# Tracing substitutions in a nanobody against a bacterial SET domain protein

The target was a bacterial SET domain-containing protein.

Target sequence: MKKANIQPFFIIRSSSHGLGVFAIKDIKKGHVLFKMTGLIKEAPTRTSVQVGKHKHIEDRLAGFVNHSCHPTARIAKRAKSLISLRDVHKGDEVTFNYNKNEDKLAAPFKCDCCNKTICGRRNRRRQ

Starting nanobody, numbered sequentially along the chain: EVQLVESGGGVVQPGGSLRLSCVASRIDFSSASMAWYRQTPGNQRDWLATIAFDDFTLYADSVKGRFTVSRDNAKNTVYLQMNSLRPEDTALYYCRDHPPSYWGQGTLVTVSS

Predicted starting complex, target first:
Amino acid sequence: MKKANIQPFFIIRSSSHGLGVFAIKDIKKGHVLFKMTGLIKEAPTRTSVQVGKHKHIEDRLAGFVNHSCHPTARIAKRAKSLISLRDVHKGDEVTFNYNKNEDKLAAPFKCDCCNKTICGRRNRRRQ
Amino acid sequence: EVQLVESGGGVVQPGGSLRLSCVASRIDFSSASMAWYRQTPGNQRDWLATIAFDDFTLYADSVKGRFTVSRDNAKNTVYLQMNSLRPEDTALYYCRDHPPSYWGQGTLVTVSS
Repeated sequence: MKKANIQPFFIIRSSSHGLGVFAIKDIKKGHVLFKMTGLIKEAPTRTSVQVGKHKHIEDRLAGFVNHSCHPTARIAKRAKSLISLRDVHKGDEVTFNYNKNEDKLAAPFKCDCCNKTICGRRNRRRQ
Repeated sequence: EVQLVESGGGVVQPGGSLRLSCVASRIDFSSASMAWYRQTPGNQRDWLATIAFDDFTLYADSVKGRFTVSRDNAKNTVYLQMNSLRPEDTALYYCRDHPPSYWGQGTLVTVSS
């Protein structure tokens, strides 16, 4: 009996920018990478992924998926799944665009690759 | 904002043990995943161990069986128990949250033969 605490095709691995989720096999464009499971909360946390209005899922693996302005994946919110946006090769990092998916992040930060502030879609300041 | 303060480093003999601590402030610690890294001069920081928000742990092969990561959410603290230390474990040790914040100053571990 295999104990599986991580999805069978992905691992958590260190990169120059911290921890991330990486594919350990090739996956074609448009496929489900993995389905998120876990508790759904009404407000975002540092590791949650938004799956609906006031619905934020705490999934162990997805909590390590980093932001990219040019992501390999998107969130299919109703299916609570990550879907590949292009062919994902062994060793590629799984990423999604936090600014497109999240209304508001619990812990905003600056993107190392482009210096954009990553805080969610509702990031406008009103004077 | 988020601050990470490592402590517990020092000088030990080969085969010895140390326990490192990392106290995090201004963070929702119970929902954070925490990791330990180390760095020698001239090299990138190497990942060692991770403890997820739900206490799931992962280890680099180089430390598996010798190092143990744990957390105490009431104290906003993550620990690294280091046993069977070798001279190769000499490094500056850092903790980091995920999603990542800033690096702290680290705590120096010296294993002297």

Every structure and binding outcome here is a prediction from a modelled interface, not a measurement.

## Trial 1: S31G and F56I

The first trial removed a serine side chain from the binder's CDR1 and replaced a CDR2 phenylalanine with isoleucine. The parent sequence, the best design so far, was simply the starting nanobody, which had no reliable pose from which to read contacts. With S31G and F56I, predicted affinity fell. The variant could not be placed reliably either, leaving the loss unexplained, and both substitutions were dropped.

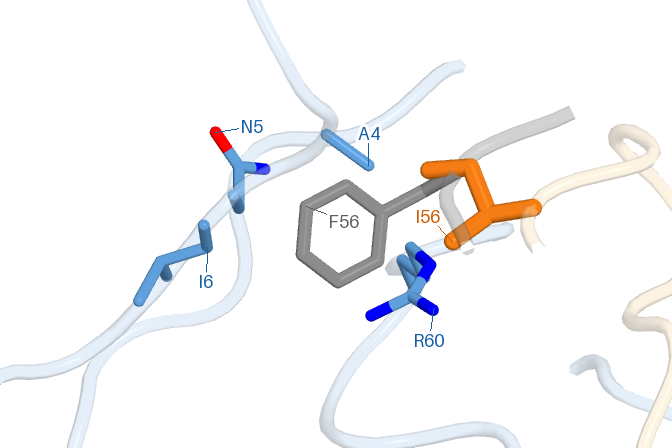
Binder substitution F56I, with the old side chain in gray, the new one in orange and target residues A4, N5, I6 and R60 in blue. The close-ups each come from a single predicted structure, whose polar contacts are dashed; a bond that most other predictions lack is treated as absent in the text.

## Trial 2: I27Q, R96N and P99E

These substitutions made CDR1 more polar and shifted CDR3 toward negative charge, again at positions with unknown partners. Carrying them, the binder was expected to attach less firmly. No trustworthy pose emerged, and none of the three could be singled out as the cause. The parent sequence stayed.

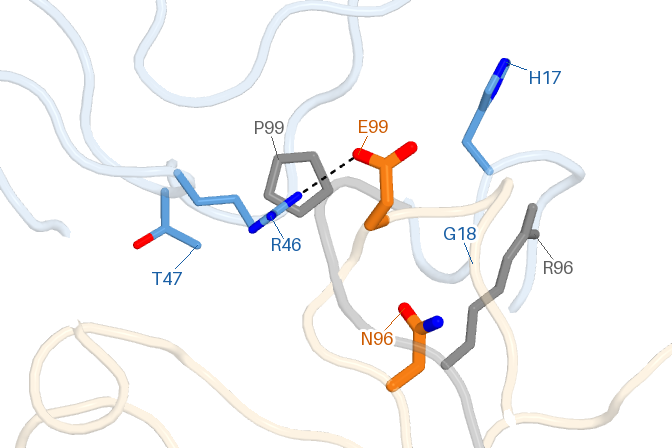
P99E and R96N in the binder, shown with target residues H17, G18, R46 and T47.

## Trial 3: T50F, D97A and H98Y

This trial put large aromatic rings at binder positions 50 and 98 and removed the acid at 97, none of which had assignable contacts. The combination was likely a setback for predicted binding. Its placement on the target remained uncertain, so no structural reason could be given, and it was set aside.

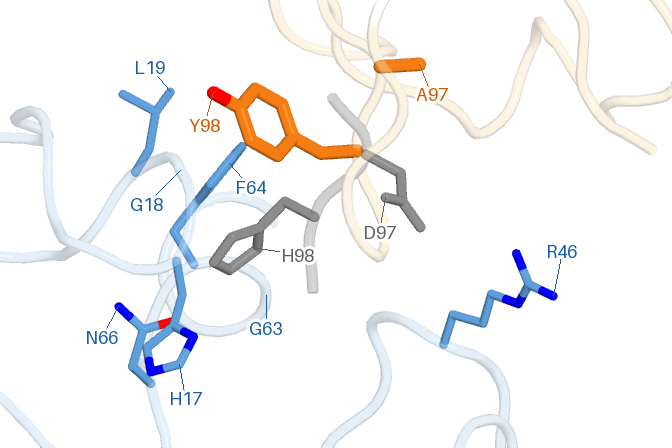
H98Y and D97A in the binder, with target residues including L19, R46 and F64.

## Trial 4: I27Y, D28L and L58I

The binder's CDR1 received a tyrosine and traded an acid for leucine, while a CDR2 leucine became its isomer, isoleucine. What the old residues touched was unknown. Against the parent sequence, the computed outcome was about flat for binding. A tie between two designs without dependable poses said little about these positions, and nothing was carried forward.

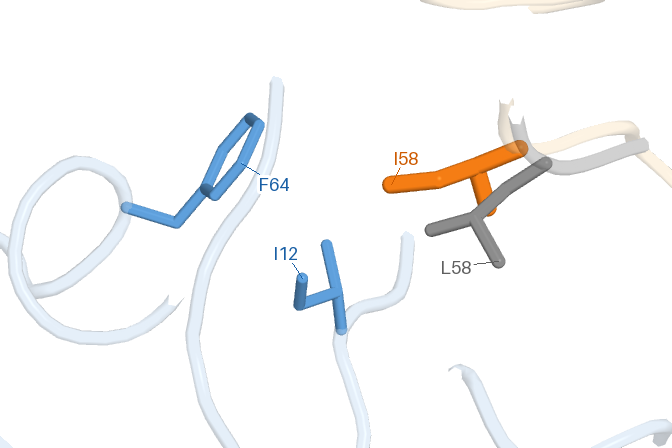
L58I in the binder, shown with target residues I12 and F64.

## Trial 5: D54V, D97E and H98L

Here the binder's D54 and H98 became hydrophobic, and the acid at 97 grew by one carbon. There were still no parent contacts to consult. With these substitutions, modelled affinity declined. The variant found no convincing pose that might explain why, and the starting nanobody remained the parent sequence.

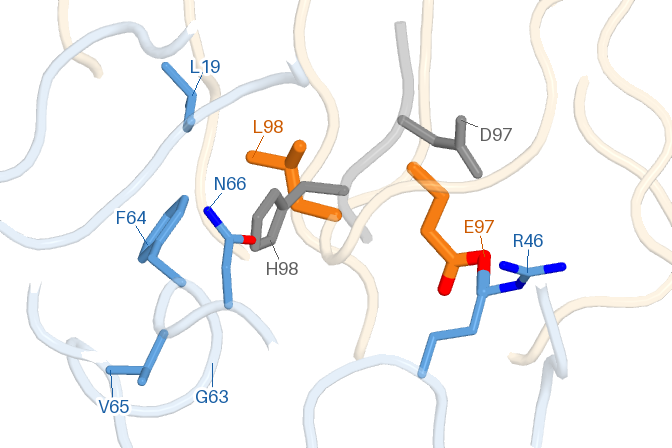
H98L and D97E in the binder, with target residues including L19, R46, F64 and N66.

## Trial 6: T50V

The binder's T50, a CDR2 residue with no known partner, became valine, exchanging a hydroxyl for a methyl group while keeping nearly the same shape. Carrying T50V, the binder was predicted to attach more firmly.

For the first time the model placed the nanobody with confidence, and V50 lay against the target's L19 and F64. These two side chains offer a hydrophobic surface. Burying a hydroxyl there would probably cost its hydrogen bonds to water and return nothing, whereas valine pays no such penalty. The variant became the parent sequence.

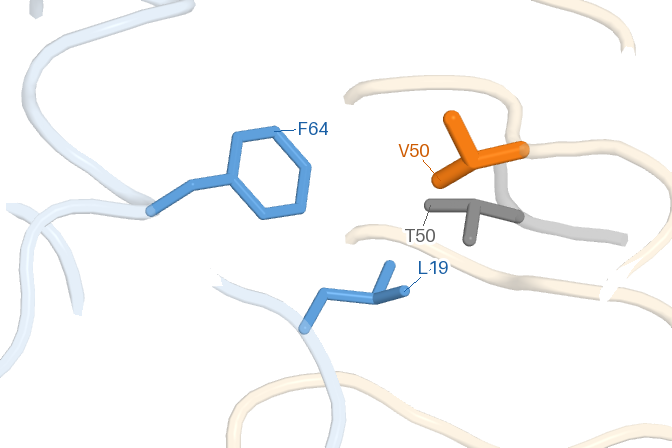
T50V in the binder, shown with target residues L19 and F64.

## Trial 7: P99D

Aspartate replaced the binder's P99, a CDR3 residue that rested against the target's R46 and hydrogen-bonded to it through the backbone. P99D was likely a major setback for predicted binding.

The pose was no longer well defined. An acid near an arginine looks attractive on paper, but proline also restricts the backbone and supplies a nonpolar ring. Losing those features may have unsettled the loop more than charge attraction could offset. P99 was retained.

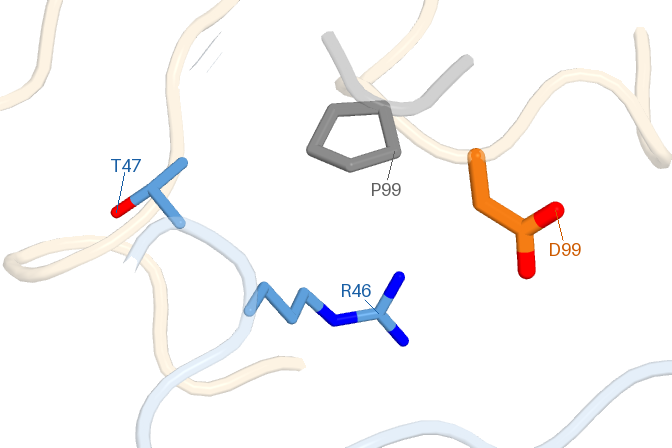
P99D in the binder, shown with target residues R46 and T47.

## Trial 8: V50Q

Glutamine replaced the binder's V50, which sat against the target's L19 and F64. Compared with the parent sequence, the computed outcome was strongly negative for binding.

No reliable pose survived. Glutamine is longer than valine and ends in a polar amide. Together with the threonine result, this suggested that the site favored a compact, nonpolar side chain. Valine stayed.

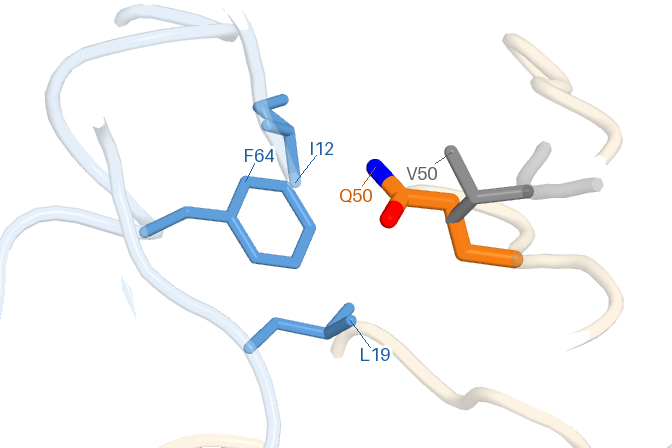
V50Q in the binder, shown with target residues I12, L19 and F64.

## Trial 9: A32V

The binder's A32, in CDR1, had no consistent contact with the target and was enlarged to valine. With A32V, predicted affinity stayed about where it was. Valine found no lasting partner either, so the extra hydrophobic surface presumably had nothing to engage. The substitution was not adopted.

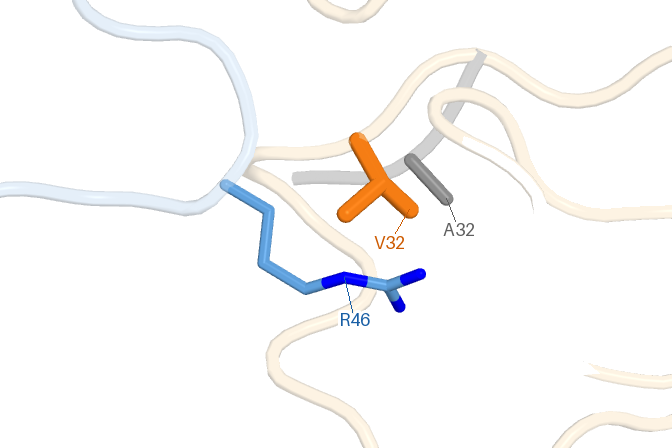
A32V in the binder, shown with target residue R46.

## Trial 10: T57I

Isoleucine replaced the binder's T57, a CDR2 residue that only grazed the target's M1. Carrying T57I, the binder was expected to attach with roughly equal firmness. I57 made no persistent contact, suggesting that the brush with M1 had mattered little. Unlike at position 50, a less polar residue met no hydrophobic patch here, and the parent sequence was unchanged.

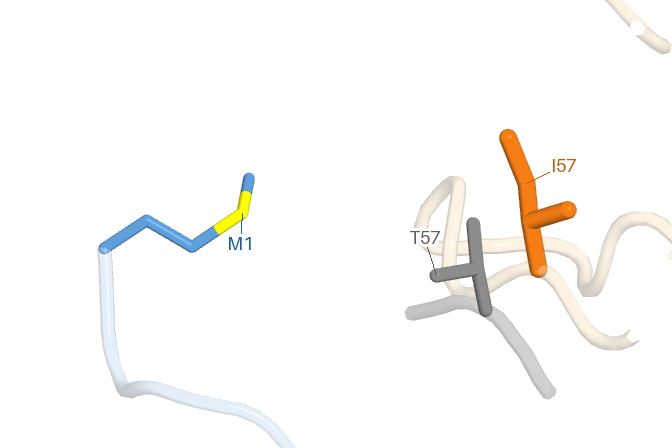
T57I in the binder, shown with target residue M1.

## Trial 11: H98W and P99E

Two CDR3 neighbors changed together. The binder's H98 had lain against the target's L19 and F64, while P99 had held the target's R46 by packing and a backbone hydrogen bond. In the model, the pair was likely a large setback.

The binder could no longer be positioned with confidence. Tryptophan may have been too bulky, and glutamate may have repeated the trouble seen with aspartate at 99, but the trial could not separate these effects. Both were discarded.

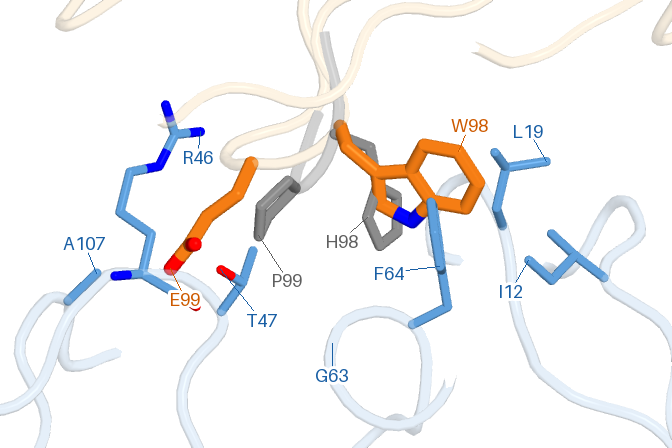
H98W and P99E, with the variant laid onto the parent sequence's pose and target residues including L19, R46 and F64.

## Trial 12: D54S and F56I

Both original binder residues engaged the target's R60, D54 through a salt bridge and F56 through packing. Computed against the parent sequence, their replacement by serine and isoleucine was negative for binding.

The pose became uncertain. Serine cannot supply a negative charge, and isoleucine lacks the flat ring that can lie along an arginine's guanidinium group. Either loss, or both, could have loosened the modelled hold on R60, and neither substitution was kept.

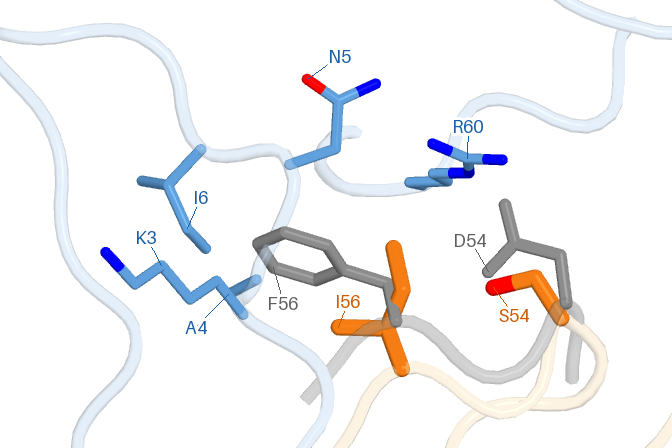
F56I and D54S in the binder, shown with target residues K3, A4, N5, I6 and R60.

## Trial 13: H98Y

This time the binder's H98, which contacted the target's L19 and F64, was changed alone. With H98Y, predicted affinity dropped.

No dependable contacts could be read from the variant. Although tyrosine might seem a natural partner for leucine and phenylalanine, its larger rigid ring may not have fitted the space histidine occupied. The parent sequence stood.

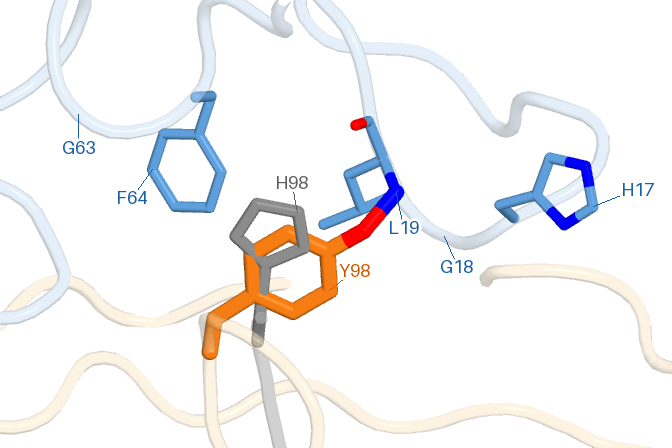
H98Y in the binder, shown with target residues H17, G18, L19, G63 and F64.

## Trial 14: D54N, R96W and P100I

Before these substitutions, the binder's D54 formed a salt bridge with target R60, its R96 lightly brushed target G18, and its P100 leaned on target H17. Carrying all three changes, the binder was predicted to attach much less firmly.

It had no credible pose. Neutralizing the acid, introducing a bulky tryptophan and removing a loop-stiffening proline were all plausible causes, and none was isolated. The variant was dropped.

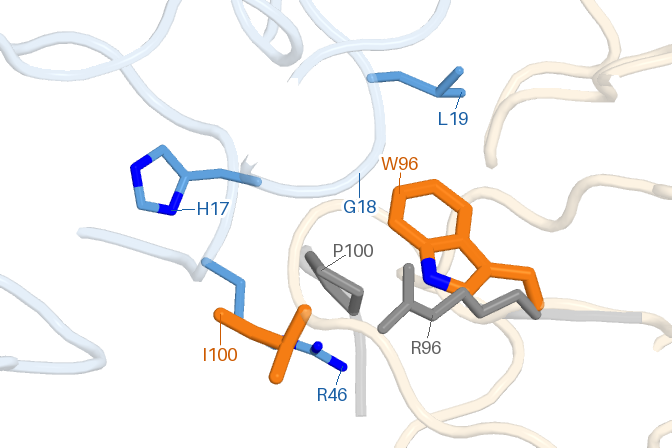
P100I and R96W, with the variant laid onto the parent sequence's pose and target residues H17, G18, L19 and R46.

## Trial 15: Y59R and R96D

Arginine replaced the binder's Y59, which lay against target M1, and aspartate reversed the charge of R96, which skimmed target G18. The pair was likely a setback for modelled binding.

Placement again became unreliable. Every variant that replaced R96 had fared poorly despite that residue's slight contact, perhaps reflecting a role in shaping CDR3. It was never changed alone, however, so this remained a guess. Neither substitution went forward.

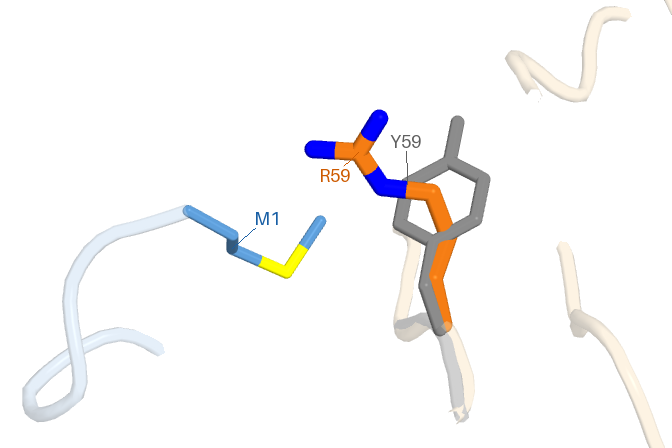
Y59R, with the variant laid onto the parent sequence's pose and target residue M1.

## Trial 16: S33N, L58I and H98R

This trial changed one residue in each CDR. The binder's S33 had contacted target F64, its L58 target I12, and its H98 target L19 and F64. Against the parent sequence, the computed outcome was strongly positive for binding.

N33 and I58 kept their predecessors' partners, while R98 left the hydrophobic patch and hydrogen-bonded to the target's Y98, which happens to share its number. Elsewhere, the binder's A52, F53 and P100 gained packing against the target's F64, T47 and F109, respectively, and P99 lost both its contacts with target R46.

These scattered changes suggested that the interface had resettled. Arginine is long but flexible, and may have reached a polar partner in a way that a rigid ring could not. Still, no single substitution could be credited. All three entered the parent sequence.

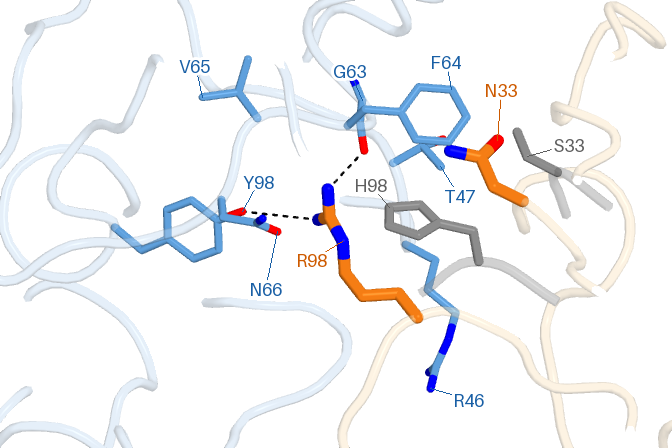
H98R and S33N in the binder, with target residues including R46, T47, F64 and Y98.

## Trial 17: F56H and R98N

Histidine replaced the binder's F56, which rested on target R60, and asparagine replaced R98, the hydrogen-bond partner of target Y98. With F56H and R98N, predicted affinity rose.

H56 still lay against target R60. N98 gave up the bond to target Y98, nestled against target L19 and F64, and hydrogen-bonded to the backbone of L19. The binder's P99 regained its backbone hydrogen bond to target R46, A52 shifted from target F64 to R60, P100 returned from target F109 to H17, and F53 lost its contact with target T47.

Asparagine plausibly combined a compact fit with a satisfied polar group, while histidine preserved a flat ring beside the arginine. Their separate contributions were unknown, and both were kept.

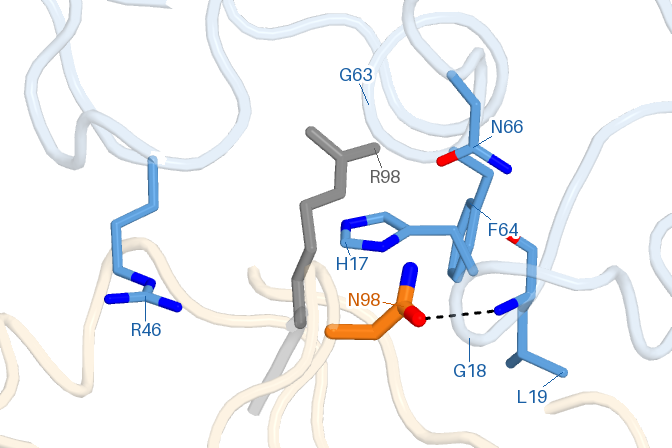
R98N in the binder, with target residues including H17, L19, R46 and F64.

## The resulting design: S33N, T50V, F56H, L58I and H98N

The variant from trial 17 was the best overall. It had a confidently modelled interface and was predicted to bind far better than the starting nanobody.

Final sequence: EVQLVESGGGVVQPGGSLRLSCVASRIDFSSANMAWYRQTPGNQRDWLAVIAFDDHTIYADSVKGRFTVSRDNAKNTVYLQMNSLRPEDTALYYCRDNPPSYWGQGTLVTVSS

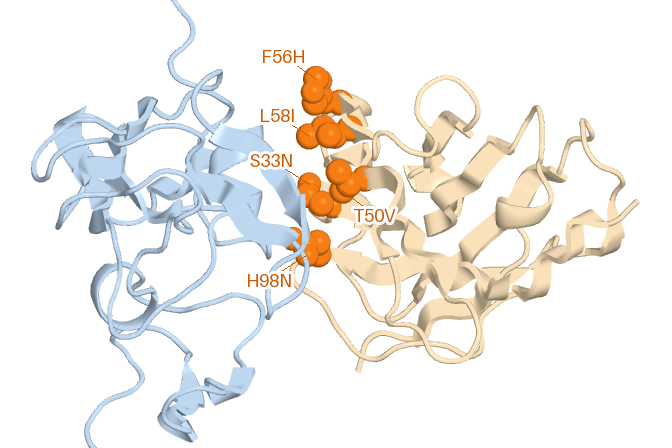
The whole final complex, with the target in pale blue, the binder in pale orange and side chains that differ from the start as orange spheres.

## What this target wants from a binder

The predictions favored compact side chains over the target's L19 and F64. The clearest evidence came from binder position 50, where valine beat both threonine and glutamine in single substitutions. Around it, the binder's framework W47 covered target L19, N33 met target F64, and I58 reached target I12. At binder position 98, the best design used a small amide that both packed and bonded to the target's backbone, although arginine also appeared in an improved design.

The models also favored surrounding two target arginines with an acid and packing partners. Target R60 formed a salt bridge with the binder's D54 and was flanked by A52 and the rings of F53 and H56. Target R46 formed a salt bridge with the binder's D97 and was held by I27 and P99. Further contacts joined binder S31 to target T45 and T47, binder F53 to target E58 and D59, and binder P100 to target H17 and G18. Most of these roles rested on modelled contacts rather than isolated substitutions.

The predictions argued against a polar residue at binder position 50, a large aromatic ring at 98, and an acid in place of P99. Less directly, they discouraged removing the charge at 54, the ring at 56 or the arginine at 96. Extra hydrophobic bulk at 32 or 57, where it had no steady partner on the target, brought no predicted gain.